# Reshaping a nanobody against AlkB

AlkB is an alpha-ketoglutarate-dependent dioxygenase, here from Gammaproteobacteria, of a family known for repairing alkylated DNA. The site in question combines its N-terminal loop with nearby strands and the end of a helix.

Target sequence: MQISDLYLLNLPQASVYYLPNWLNASRASDLEQRLRDELDWHQGDVKVFGRWHKTPRLQAWHGDPDVQYRYSGKTLNAMPWTPALDNLRFELQKMDIATNAVLANLYRDGNDKMGWHSDNEPELGEQPVIASVSLGAERDFLLRHRKLQHKCSLTLKHGSLLVMSGDTQHYWQHSLPVRKKVSESRINLTFRRLRD

Starting nanobody: QVQLQESGGGLVQAGDSLRLSCAASGRTNRLFVSGWFRQAPGKEREFVAGISLITGVTHYADFVKGRFTISRDNVKNTVYLQMNSLKPEDTAVYYCAAAGRFGDYYSPDSYDYWGQGTQVTVSS

Computed backbone of the complex, before any changes:
Amino acid sequence: MQISDLYLLNLPQASVYYLPNWLNASRASDLEQRLRDELDWHQGDVKVFGRWHKTPRLQAWHGDPDVQYRYSGKTLNAMPWTPALDNLRFELQKMDIATNAVLANLYRDGNDKMGWHSDNEPELGEQPVIASVSLGAERDFLLRHRKLQHKCSLTLKHGSLLVMSGDTQHYWQHSLPVRKKVSESRINLTFRRLRD
Amino acid sequence: QVQLQESGGGLVQAGDSLRLSCAASGRTNRLFVSGWFRQAPGKEREFVAGISLITGVTHYADFVKGRFTISRDNVKNTVYLQMNSLKPEDTAVYYCAAAGRFGDYYSPDSYDYWGQGTQVTVSS
Repeated sequence: MQISDLYLLNLPQASVYYLPNWLNASRASDLEQRLRDELDWHQGDVKVFGRWHKTPRLQAWHGDPDVQYRYSGKTLNAMPWTPALDNLRFELQKMDIATNAVLANLYRDGNDKMGWHSDNEPELGEQPVIASVSLGAERDFLLRHRKLQHKCSLTLKHGSLLVMSGDTQHYWQHSLPVRKKVSESRINLTFRRLRD
Repeated sequence: QVQLQESGGGLVQAGDSLRLSCAASGRTNRLFVSGWFRQAPGKEREFVAGISLITGVTHYADFVKGRFTISRDNVKNTVYLQMNSLKPEDTAVYYCAAAGRFGDYYSPDSYDYWGQGTQVTVSS
């Protein structure tokens, strides 16, 4: 693990750190295959303009036994930590990043996406720390400020870690846009700490 | 390749406040943690406060008891120590420290970079 590559993005009213080589390629590939095989991937629902739609991706939700998460107006029940997910949680704890839940997203190919949003649900608290692990296909991750004319695009690499903290979710939105030329899948693991 | 410069020290009366600043320059985007230590004459350097530059989580020595507050400004690459209700026993040289790795916040050995120190003197 090469922590020396971690860097702070220069963004106003945000704290966004990116570590492109948090997991080496061999470890990241082994982890991707293991999670792809062992997690119970399902297509969820999201409410858009008052109507329910199937999410443009697959999901799995894991965490501590009593943790519940509201996502797109639905309550997700957590499955127990798997050894692979718990190992990542422990590595994050060594970085002073405490988490009790992880939302896993599987983007089957470049047509799967995530629209503009912030991770600002009340159970995340006022200044949530969001630790995002990316596995598989590289995808563009977009950030935009809600009010200022600031934008950022970042290609999230296989085995990378992105940490958003401070006021980021209050002032910025993020998305994962469609990239039709991407034919391979991507797993994203978004670790978080939900308040009681 | 990181240089740390403390400022804000001085002579004050017991009960006064001071704000110390630690400006970092050089390859600062690789720093993960920062902290403040102090050293009185004839004593070992002791931990005062620490902060994760990634998450903002703070840690304090027991003797601080809510009197001091560490904070950060990642855009300015500056860490602050707000010291309130100062006592004569707070008299020391205060050092800023930083590291590009995580470790025991309380141990000086966990930090890779150090400032030259700023004197704080609290008279009774």

Every structure and every effect on binding here is computed, not measured. Residues are numbered sequentially along each chain, not by an antibody scheme. All swaps are in the nanobody, and each mutant is compared with the parent, the best design so far.

## S52G

S52, in CDR2, only grazes target D96. With glycine there, computed binding goes down. Position 52 still skims D96, but nanobody H59 loses its hydrogen bond to that aspartate, and new contacts from CDR3 do not compensate. Glycine may loosen the loop.

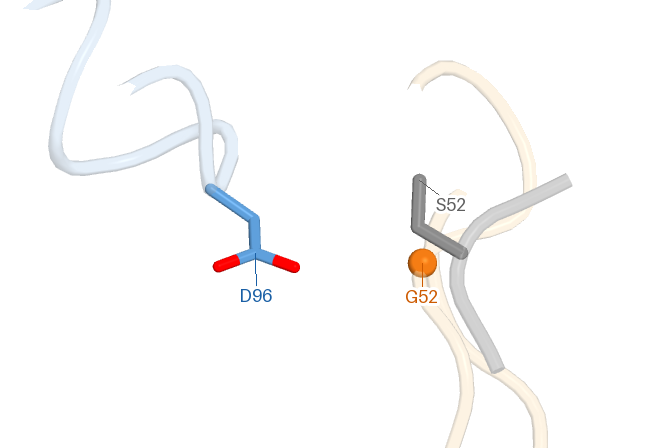
S52G beside target D96, with the old side chain in gray, the new residue in orange and the target in blue. These views use one predicted model apiece and draw its polar contacts as dashes; the discussion ignores those that don't recur across predictions.

## L31W + F102D

L31, in CDR1, brushes target Y17, while F102, in CDR3, rests against target M95 and D96. The modelled interaction gets far weaker, and the nanobody cannot be placed reliably. An aspartate beside D96 could be repelled, though this pair cannot separate the two swaps.

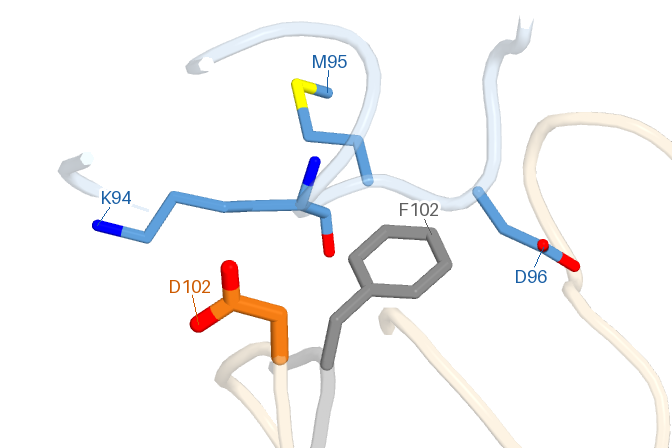
F102D with target K94, M95 and D96.

## I54A

I54, in CDR2, nestles against target L6, Y17 and V163, and its backbone hydrogen-bonds to S165. Computed binding drops steeply with alanine. No dependable pose remains, probably because a methyl group cannot cover this hydrophobic patch.

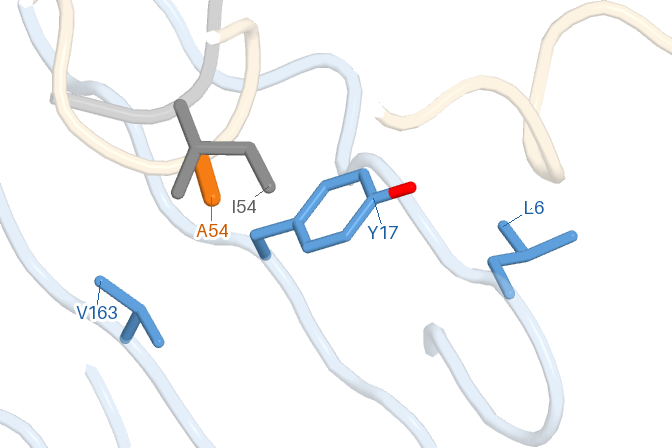
I54A with target L6, Y17 and V163.

## L31Y + I54Y

Tyrosines replace both L31, at the fringe of target Y17, and I54, on the hydrophobic patch. The result is a much weaker modelled interaction, with no trustworthy placement. Tyrosine may be too bulky at 54, but the swap at 31 could also contribute.

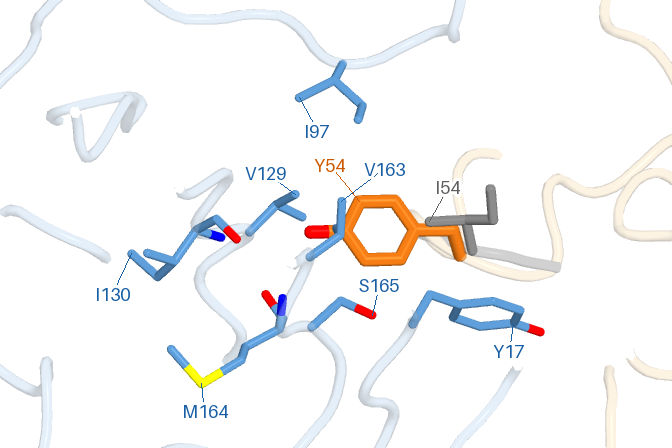
I54Y laid onto the parent's pose, among target residues including Y17, I97, V163 and S165.

## F102D

This time F102, which lies against target M95 and D96, changes alone. Computed binding falls sharply and the pose becomes uncertain, so this swap does damage without L31W. It likely suffers from trading a nonpolar contact for a negative charge next to D96.

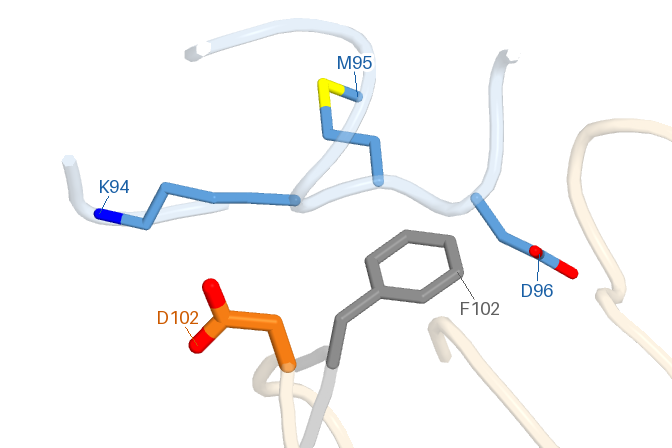
F102D on its own, near target K94, M95 and D96.

## H59R + F102M

H59 hydrogen-bonds to target D96, and F102 covers target M95 and D96. Changing both leaves the modelled interaction far weaker. There is no reliable structure to inspect, but offering D96 a positive partner is apparently not enough in this combination.

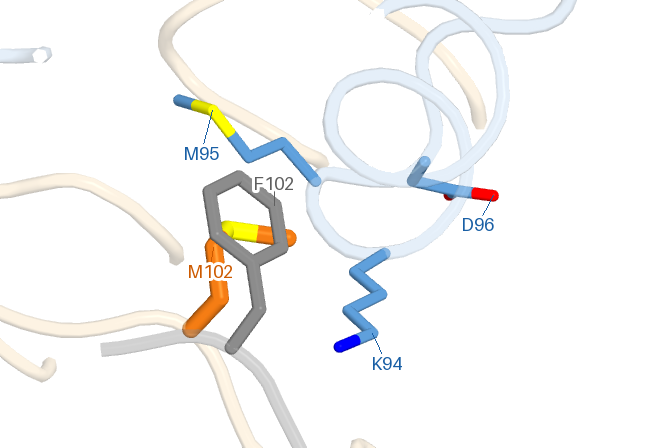
F102M with target K94, M95 and D96.

## R30K + L53V

R30, in CDR1, hydrogen-bonds to the backbone of target S4, and the backbone of L53, in CDR2, bonds to target Y17. Computed binding goes up, and this mutant becomes the parent.

K30 forms a salt bridge with target D5, and V53 sits against Y17. Elsewhere, nanobody N29 gains a backbone-to-backbone hydrogen bond with target L6, and nanobody F32 and N74 reach target L19 and Y17 respectively, although I54 leaves target V163. A closer fit along the target's N-terminal loop may explain the gain, which belongs to the pair of swaps.

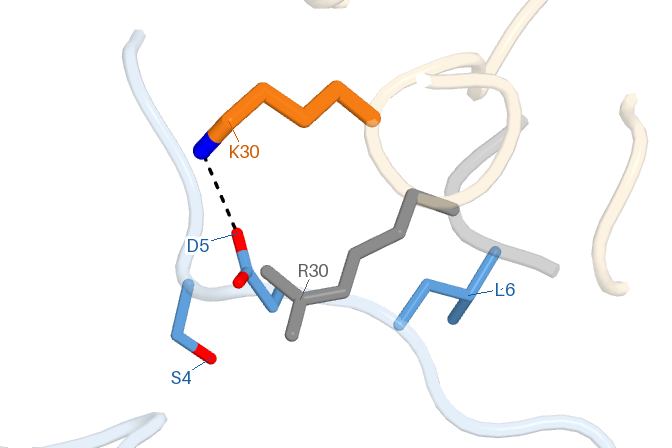
R30K with target S4, D5 and L6.

## K30R + F32Y

K30, paired with target D5, returns to arginine, while F32, against target I3, L6 and L19, gains a hydroxyl. The modelled interaction gets stronger, and both swaps are carried forward alongside L53V.

R30 keeps the salt bridge and also lies against D5. Y32 retains the ring's contacts, adds target M95 and hydrogen-bonds to the backbone of target S4. Nanobody I54 regains target V163. Either swap could be helping, since each adds to what its predecessor did.

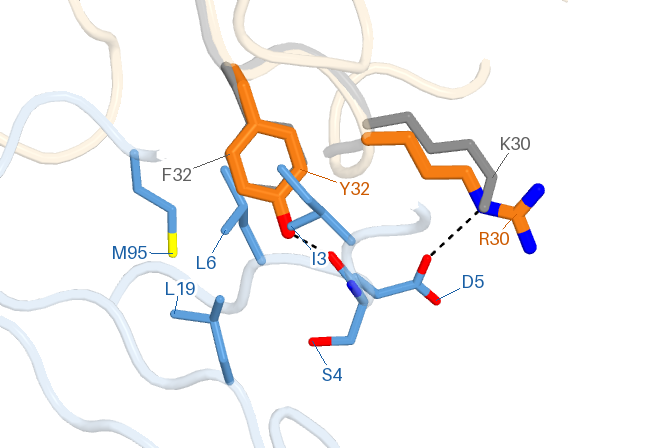
K30R + F32Y with target I3, S4, D5, L6, L19 and M95.

## N29D + F102G

N29 touches target D5 and shares a backbone hydrogen bond with L6, while F102 spans target K94, M95 and D96. Computed binding is about unchanged, so the parent stays.

The pose shifts, however. G102 makes a backbone hydrogen bond with target K94, and nanobody V33 and S52 engage target D96. Meanwhile D29 only skims target L6, R30 loses its salt bridge, and Y32 lets go of target S4 and L6. Gains on one side seem to offset losses on the other, so a ring at 102 is not essential in every pose.

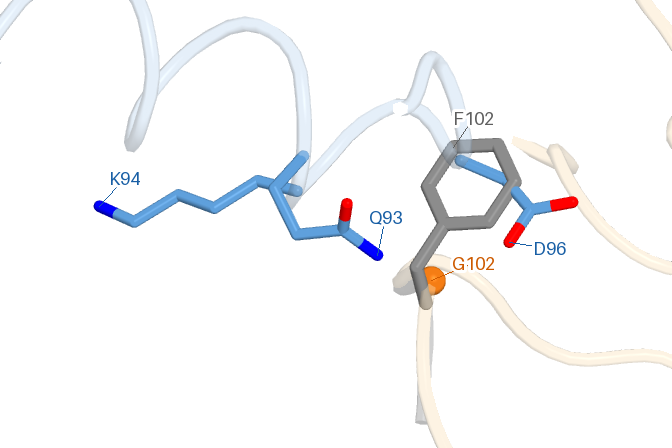
F102G near target Q93, K94 and D96, with the parent laid onto the new pose.

## L31I

L31 now makes just a glancing contact with target L6. Isoleucine leaves the modelled interaction about level and is not kept. I31 is equally peripheral, which probably explains the tolerance, even though nanobody I54 loses contact with target Y17.

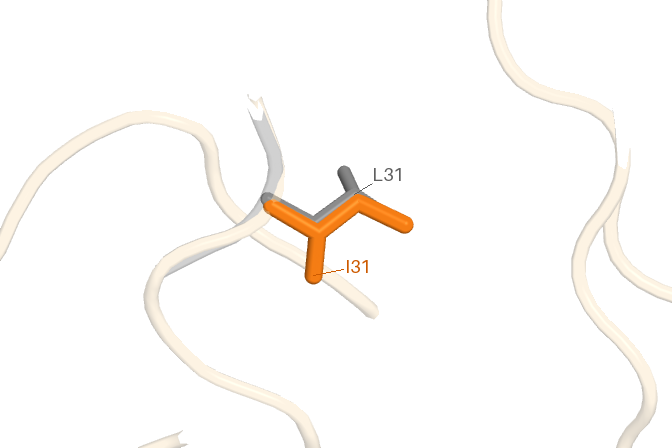
L31I, with no target residue close enough to draw.

## R30Y

R30 lies along target D5 and pairs with its charge. Tyrosine sends computed binding far down. The ring touches target S4, but the salt bridge is gone, as are the contacts of nanobody N29 with target D5 and L6, and of Y32 with target L19. A positive charge, which lysine also supplies, seems to hold this stretch of CDR1 in place.

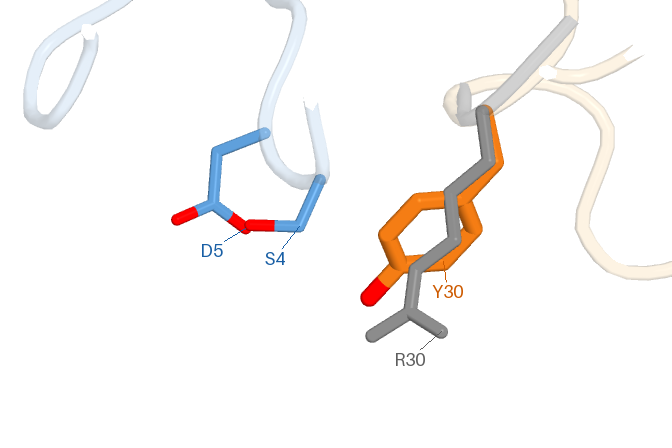
R30Y with target S4 and D5.

## V57T

V57, in CDR2, is just within reach of target D96. With threonine the modelled interaction gets stronger, giving a new parent. T57 touches D96 just as lightly, so the contacts do not explain the gain. A polar group may simply suit the aspartate's surroundings.

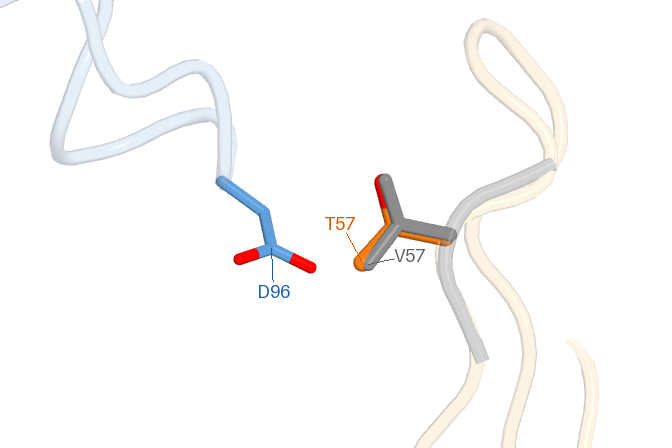
V57T beside target D96.

## Y32L + T57F

Y32 bonds to the backbone of target S4 and leans on L6 and L19, while T57 grazes target D96. Computed binding goes down by a wide margin. L32 touches target I3 and L6 but cannot make the hydrogen bond, F57 reaches target V129, and nanobody Y105 stops resting against D96. The lost ring at 32, the added bulk at 57, or both may be responsible.

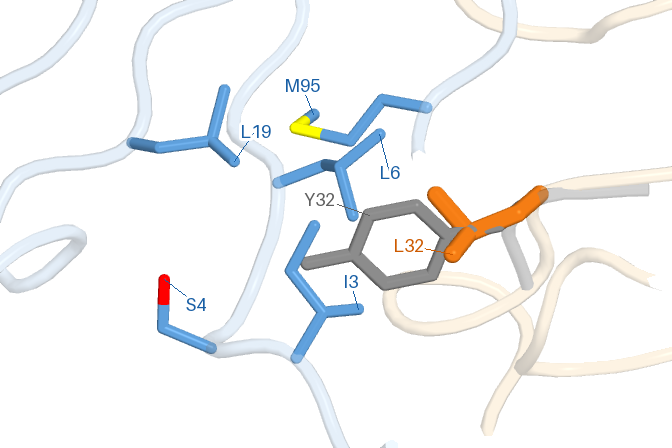
Y32L with target I3, S4, L6, L19 and M95.

## Y32P + Y105S

Two tyrosines change: Y32, which meets target S4, L6 and L19, and Y105, in CDR3, which rests on target D96 and hydrogen-bonds to it. The modelled interaction weakens drastically, leaving no credible pose. The pair probably removes support on both sides of the site, and proline may also distort CDR1.

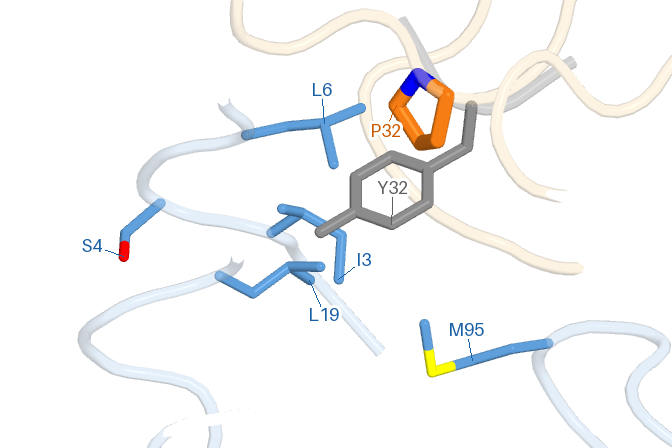
Y32P with target I3, S4, L6, L19 and M95.

## Y32F + G100N

Y32 gives up the hydroxyl that bonds to target S4, and G100, in CDR3 at the edge of target I3, gains a side chain. Computed binding holds about steady, and neither swap is kept. F32 still meets target L6 and L19, N100 stays marginal, and nanobody N29 slips off target D5. The ring may matter more than its hydroxyl, unless N100 masks a loss.

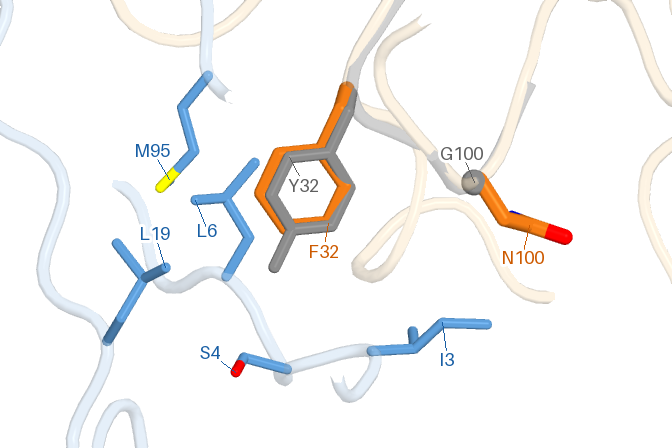
Y32F + G100N with target I3, S4, L6, L19 and M95.

## N29W + F102M

N29 sits by target D5 and L6, and F102 covers target K94 through D96. This mutant has a far weaker modelled interaction and no reliable placement. Both mutants carrying F102M fare badly, which casts suspicion on methionine, but neither tests it alone.

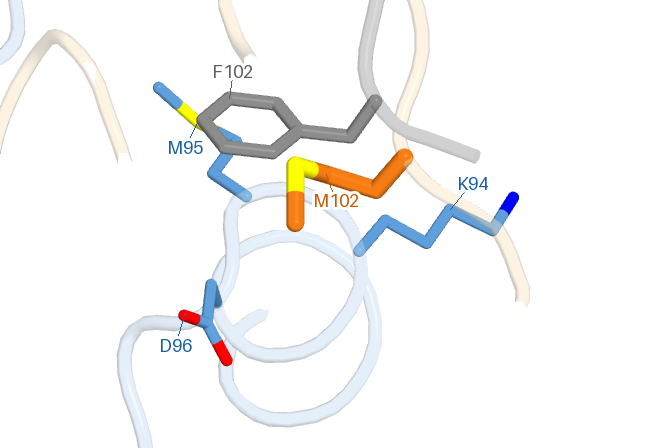
F102M beside target K94, M95 and D96.

## Y32W + I54L

Y32 contacts target S4, L6 and L19, and I54 contacts target L6, Y17 and S165. Computed binding goes down. W32 spreads over target I3, L6, L19 and M95 without the S4 hydrogen bond, and L54 keeps only L6. A salt bridge from nanobody R27 to target D5 also goes, as does F102's contact with target K94. Shape appears to matter here as well as hydrophobicity, though either swap could be the cause.

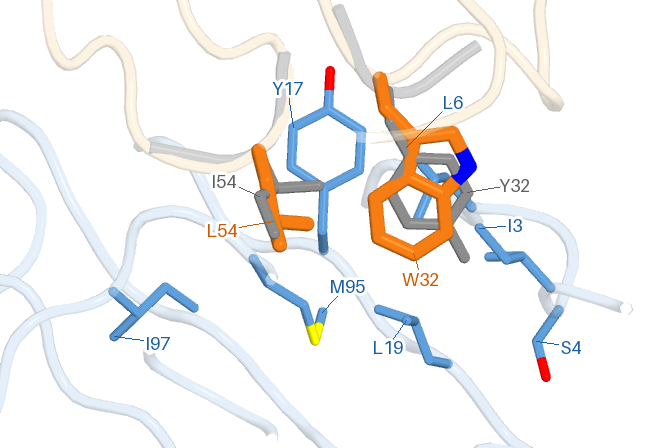
Y32W + I54L with target I3, S4, L6, Y17, L19, M95 and I97.

## F32Y + L53V + V57T

The best design carries these three swaps, and its computed binding is far above the start's, with a confidently predicted interface.

Final nanobody: QVQLQESGGGLVQAGDSLRLSCAASGRTNRLYVSGWFRQAPGKEREFVAGISVITGTTHYADFVKGRFTISRDNVKNTVYLQMNSLKPEDTAVYYCAAAGRFGDYYSPDSYDYWGQGTQVTVSS

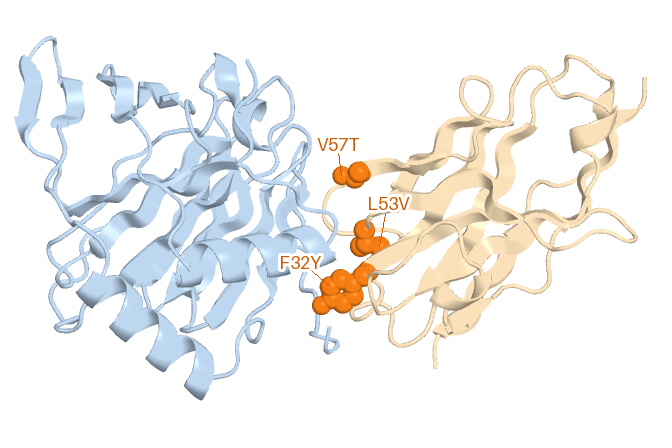
The final complex, with the target in pale blue, the nanobody in pale orange and the side chains changed by F32Y + L53V + V57T as orange spheres.

## What AlkB wants from a binder

The predictions favor a nanobody that covers a hydrophobic patch and supplies partners for two target aspartates, D5 and D96. At D5 they favor a positive side chain at nanobody position 30, supported by R27 and N29. Over target L6 and L19 they favor tyrosine or phenylalanine at 32. Isoleucine is the best residue tried at 54, and shares target Y17 with nanobody V53 and framework N74.

Around target D96, the favored arrangement has hydrogen bonds from nanobody H59 and Y105, phenylalanine at 102 and a small, polar threonine at 57.

The single swaps argue against glycine at 52, alanine at 54, tyrosine at 30 and an acidic side chain at 102. Bulky residues at 54 or 57 and methionine at 102 also look unfavorable in the predictions, though that evidence comes only from paired swaps.